Designing a nanobody against a bacterial histidine kinase-like protein

The target is a bacterial signal transduction histidine kinase-like protein, or possibly one domain of it.

Target sequence: METCPWVVNPHHAAARSRRPRILAADDDPDMRHILLAWLSPRHEIHVLADGEALLDAATEELPDLAIVDVHMPGADGWRVLSELRLRAGPRRMRVLILSGSVDDLEFLAHEDSGADGFLMKPVTRETLLRHVDSLLS

Starting nanobody (VHH): QVQLQESGGGLVQAGGSLRLSCAASGTTFNIWFMGWYRQAPGKERELVAGIFTGDLTVYADSVKSRFTISRDNAKNTVYLQMNSLKPEDTAVYYCAAKRLGGDGRFYWGQGTQVTVSS

The site spans a helix bearing target Leu105, Glu106, Leu108 and Ala109, a loop from His110 to Asp116, strand residues Arg94, Gly117, Phe118 and Met120, and a helix bearing His131, Ser134 and Leu135. Numbering runs sequentially along each chain, without an antibody scheme. All structures and binding outcomes here come from computation rather than measurement. Each design mutates the running best, initially the starting nanobody.

Judged against the running best, the G101M variant's predicted hold on the target is looser. In the binder's CDR3, Gly101 makes a backbone hydrogen bond to target Arg94. Methionine loses it and packs against target Ser134, while binder Leu56 gains contact with target Met120. The new packing apparently does not repay the lost bond or glycine's flexibility.

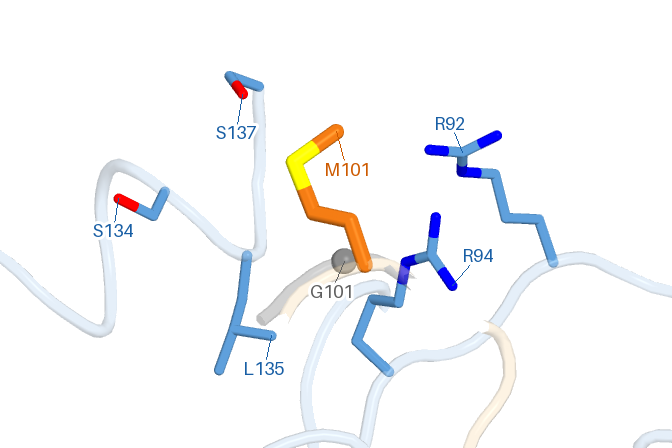
G101M near target Arg94 and Ser134, with the old residue in gray, the new in orange and the target in blue. Here and below, any dashes link polar atoms that lie close in one sampled model; the text goes by what most predictions agree on, which may be fewer bonds.

The I31Y variant's predicted affinity, compared with that of the running best, is far lower. Ile31 in CDR1 packs against target Pro5 and Trp6 and forms a backbone hydrogen bond with Pro5. Tyrosine yields no reliable pose, so we can only suspect that its ring is too bulky here.

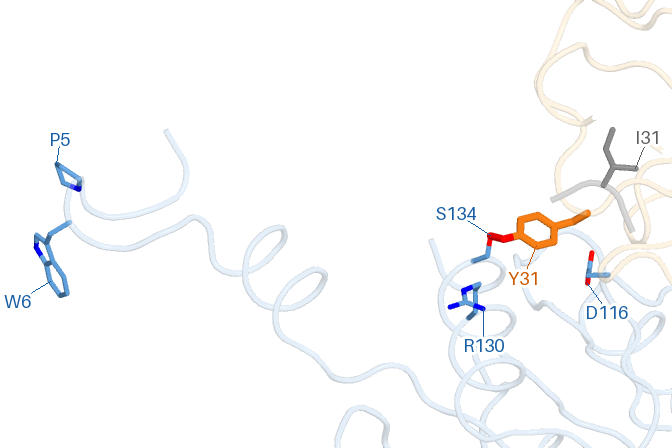
I31Y beside target Pro5 and Trp6.

Predicted binding after F52M is weaker. Phe52 in CDR2 rests on target Leu105 and Leu108. Methionine keeps Leu105 but exchanges Leu108 for target Phe118. A broad, rigid ring probably covers this hydrophobic patch better than a flexible chain does.

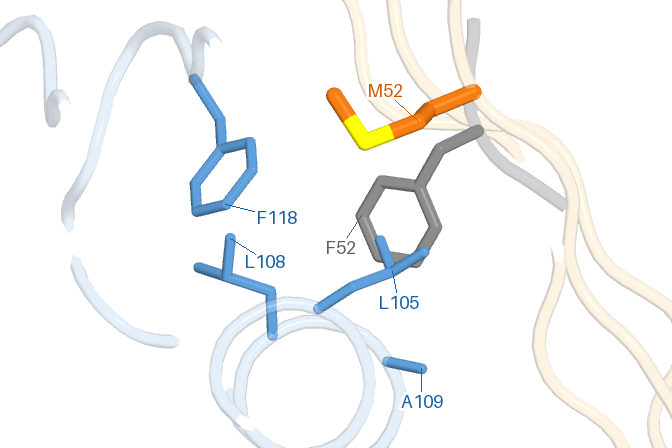
F52M with target Leu105, Leu108 and Phe118.

When you put L100H into the binder, predicted affinity roughly holds. Leu100 in CDR3 packs against target Val8, His131, Ser134 and Leu135. Histidine gives up Val8, keeps the rest and adds a hydrogen bond to Ser134. The polar gain may offset the lost packing, and the running best keeps leucine.

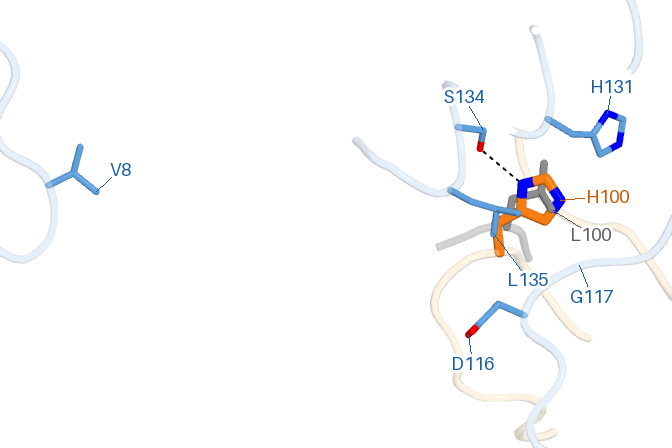
L100H with target Val8, His131, Ser134 and Leu135.

Against the running best, the F33M variant's modelled hold is about level. In CDR1, both Phe33 and its replacement pack against target Ala109, so a ring seems unnecessary for this contact. Binder Trp32 also gains target Leu108, and binder Leu56 gains target Met120, without a clear benefit. The mutation is not carried forward.

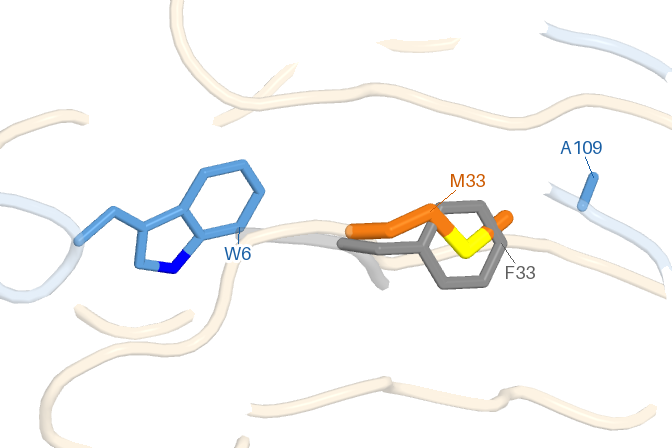
F33M with target Trp6 and Ala109.

The F33L variant's computed affinity is higher than that of the running best. Leucine preserves the contact with target Ala109, and binder Phe52 now reaches that alanine too, although binder Phe106 loses target His110. Leucine is smaller than phenylalanine and less flexible than methionine, which may let the binder settle more closely around Ala109. F33L joins the running best.

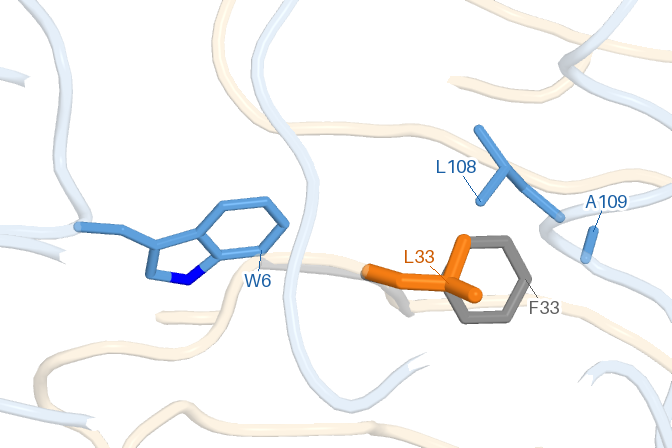
F33L with target Trp6, Leu108 and Ala109.

Binding after V58T is predicted to be stronger. In the running best, Val58 in CDR2 packs against target Leu105 and Glu106. Threonine has nearly the same shape and retains that packing, while its hydroxyl adds a hydrogen bond to the Glu106 backbone. That bond is the likely source of the gain. V58T is carried forward alongside F33L.

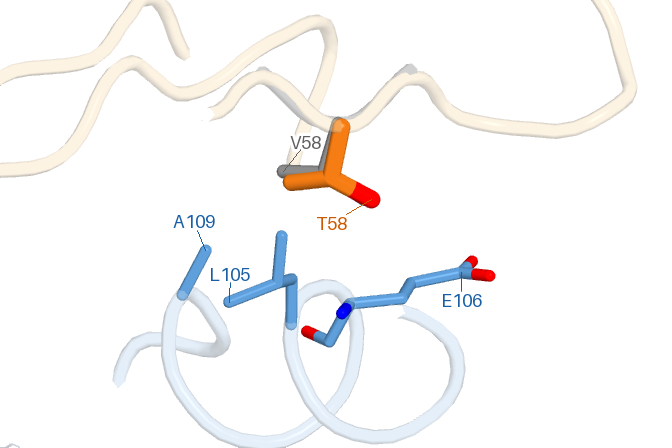
V58T with target Leu105, Glu106 and Ala109.

With L33I in the binder, predicted affinity falls sharply. Where Leu33 packs against target Ala109, isoleucine makes no consistent target contact, and binder Leu56 loses target Met120. Although the two residues are isomers, isoleucine branches at the beta carbon, next to the backbone, which may put its bulk in the wrong place.

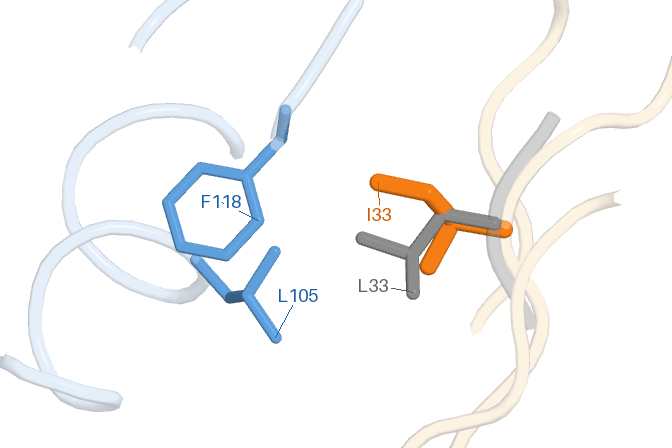
L33I near target Leu105 and Phe118, with the old binder superimposed on the new pose.

Judged against the running best, the F106I variant's predicted hold is much looser. Phe106 in CDR3 lies against target Glu111, whose side-chain carbons offer a packing surface despite the charged tip. With isoleucine, the complex cannot be placed with confidence. Hydrophobic character alone seems insufficient here.

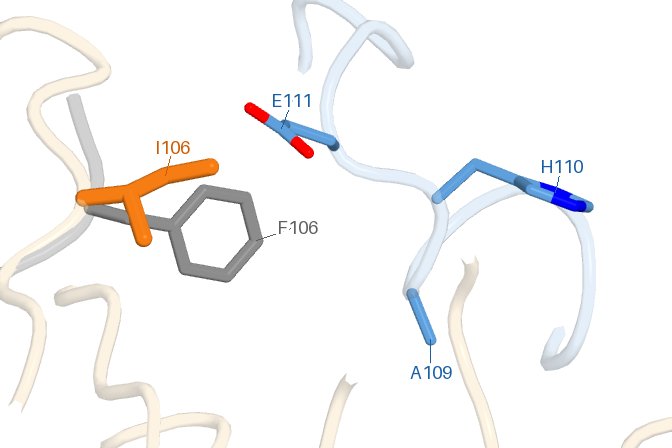
F106I near target Ala109, His110 and Glu111, with the variant superimposed on the earlier pose.

The L33V variant's expected affinity is lower than that of the running best. Valine, also beta-branched, fails to maintain leucine's contact with target Ala109. Binder Phe106 regains target His110, and binder Asp61 no longer sits near the like charge of target Glu106. These changes may explain why valine costs less than isoleucine.

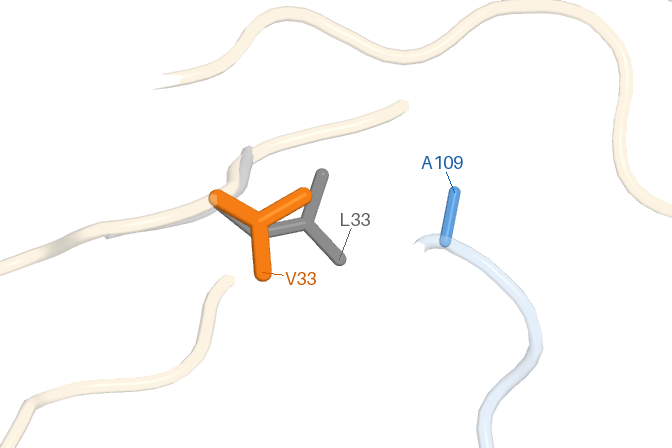
L33V near target Ala109, with the old binder superimposed on the new pose.

Modelled binding after D103R is much weaker. Asp103 in CDR3, initially salt-bridged to target Arg92 and Arg94, only grazes Arg94 in the running best. Arginine hydrogen-bonds to the target's Arg91 backbone and, through its own backbone, to Asp116, but brings positive charge near target Arg85 and Arg94.

The pose also shifts. Binder Trp32 trades target Ala115 for Leu108, and binder Lys98 gains hydrogen bonds to the target backbone at Leu108 and Glu111. Meanwhile, binder Phe52 leaves target Ala109, and binder Arg45 loses its salt bridge to target Glu111. Both repulsion and rearrangement may contribute.

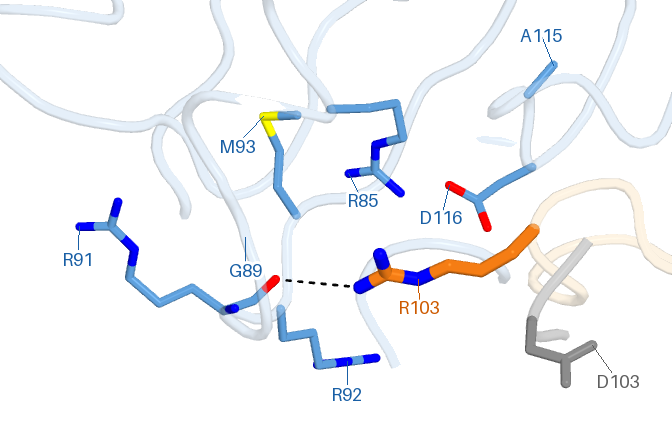
D103R among target Arg85, Arg91, Arg92 and Asp116, with the old binder superimposed on the new pose.

When you put F106D into the binder, predicted affinity drops steeply. Aspartate removes the ring that packs against target Glu111 and would place a negative charge near that glutamate. No dependable pose emerges, so repulsion remains a conjecture, and the uncharged isoleucine fares badly too.

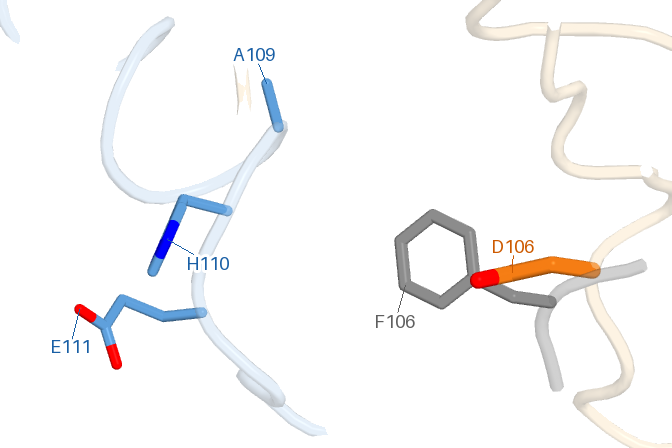
F106D with target Ala109, His110 and Glu111.

Against the running best, the D103H variant's computed hold is far looser. In place of aspartate's glancing contact, histidine hydrogen-bonds to target Arg85, Arg94 and Asp116 and packs against Asp116. Yet the pose shifts, with the same gains and losses elsewhere as in D103R. Because histidine is usually neutral, repulsion cannot readily explain both results. A small acidic residue may help preserve the overall pose.

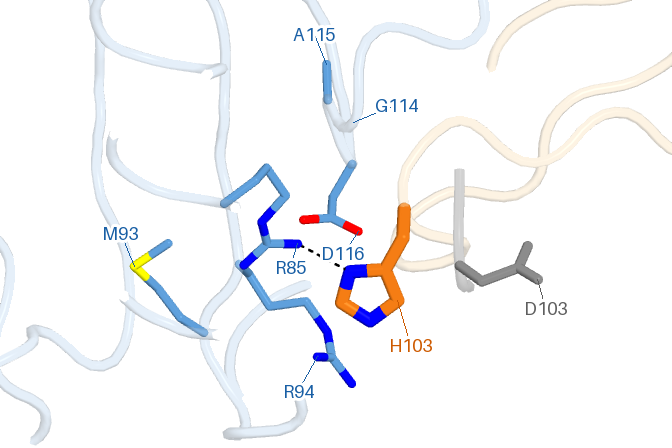
D103H among target Arg85, Arg94 and Asp116, with the old binder superimposed on the new pose.

The F106L variant's predicted affinity is far below that of the running best. Leucine loses the packing on target Glu111 and merely brushes target Ala109. The binder shifts, and its Lys98, Gly101 and Asp103 form new hydrogen bonds involving backbone atoms. However, binder Trp32 leaves target Ala115, the Arg45 salt bridge breaks, and Thr58 loses its bond to target Glu106. The ring at 106 thus appears to support contacts well beyond its own.

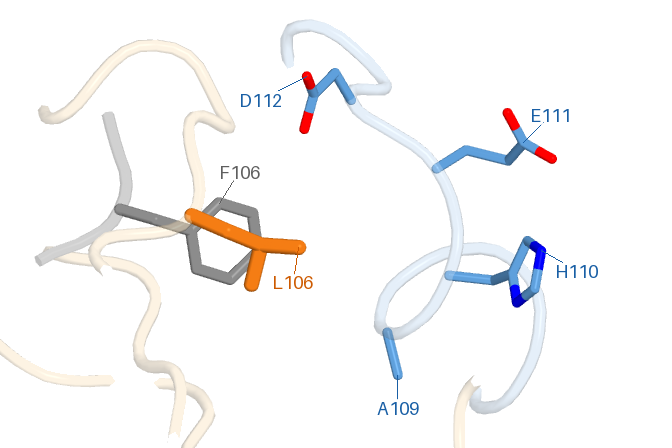
F106L with target Ala109, His110, Glu111 and Asp112.

Binding after G102W is predicted to be far weaker. In the running best, Gly102 in CDR3 makes a backbone hydrogen bond to target Arg94. Tryptophan leaves the pose uncertain. Its large side chain may crowd the loop or prevent a backbone shape that glycine allows.

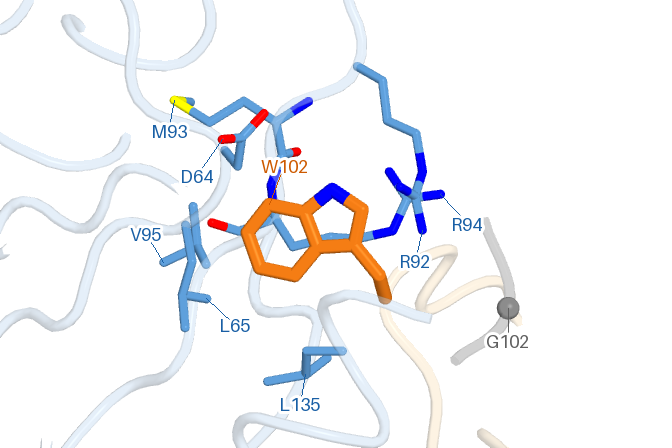
G102W near target Arg92, Arg94 and Leu135, with the variant superimposed on the earlier pose.

With G102A in the binder, expected affinity falls a long way. Alanine adds only a methyl group to the residue that bonds to target Arg94, yet it too gives no trustworthy pose. Taken with tryptophan, this suggests that the loop needs glycine's backbone freedom or has no room for any side chain.

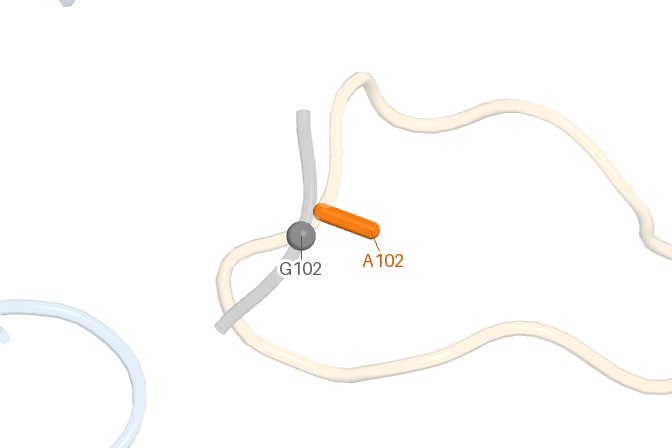
G102A, with no target residue close enough to be drawn.

Judged against the running best, the F106Y variant's predicted hold is much looser. Tyrosine keeps the ring that phenylalanine lays against target Glu111 and adds only a hydroxyl, but no convincing pose results. The contacts do not explain this, though all the replacements tried here are consistent with a demanding fit.

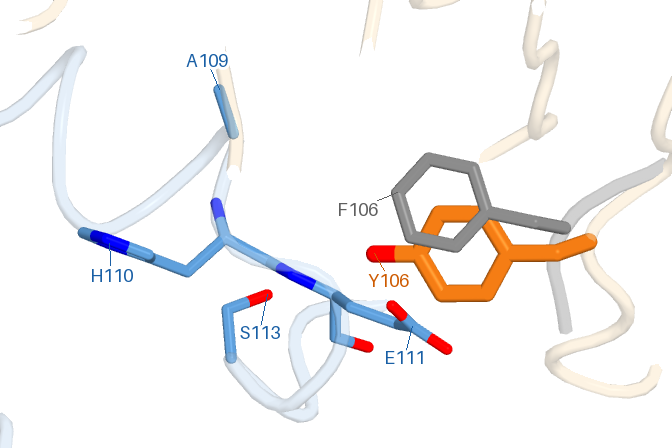
F106Y near target Ala109, His110, Glu111 and Ser113, with the variant superimposed on the earlier pose.

The best design overall carries F33L and V58T. It has a confidently modelled interface and is predicted to bind far better than the starting nanobody.

Final sequence: QVQLQESGGGLVQAGGSLRLSCAASGTTFNIWLMGWYRQAPGKERELVAGIFTGDLTTYADSVKSRFTISRDNAKNTVYLQMNSLKPEDTAVYYCAAKRLGGDGRFYWGQGTQVTVSS

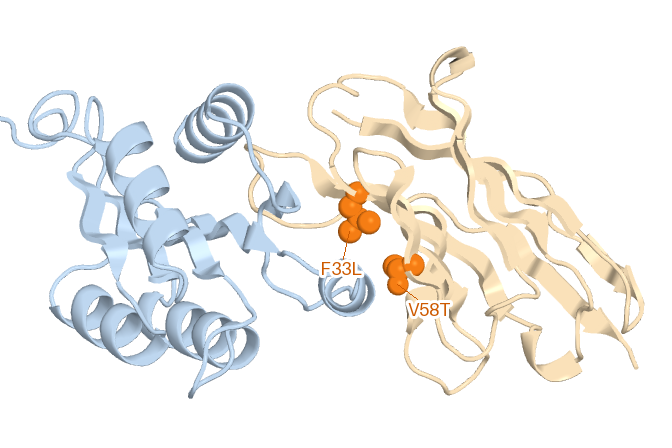
The final complex, with the target in pale blue, the binder in pale orange and the side chains changed from the start as orange spheres.

The predictions favor close hydrophobic packing on the target helix from Leu105 to Ala109. Binder position 33 does best with leucine against Ala109, and position 52 prefers phenylalanine to methionine. At 58, threonine both packs and hydrogen-bonds to the Glu106 backbone. In CDR3, the predictions favor phenylalanine at 106 against target Glu111, glycine at 101 and 102, and aspartate at 103 near the target's arginines. Position 100 accepts leucine or histidine.

Other binder residues support the modelled interface but were never varied. Trp32 covers target Ala115 through Phe118, Leu56 meets Met120, and Lys98 bonds to the Ala115 backbone. From the framework, Tyr37 and Leu47 engage target Ala109, while Arg45 and Trp108 engage Glu111.

The predictions argue against tyrosine at 31, beta-branched residues at 33, side chains at 101 or 102, arginine or histidine at 103, and even conservative replacements at 106. They favor small refinements that preserve the pose over new contacts gained by shifting it.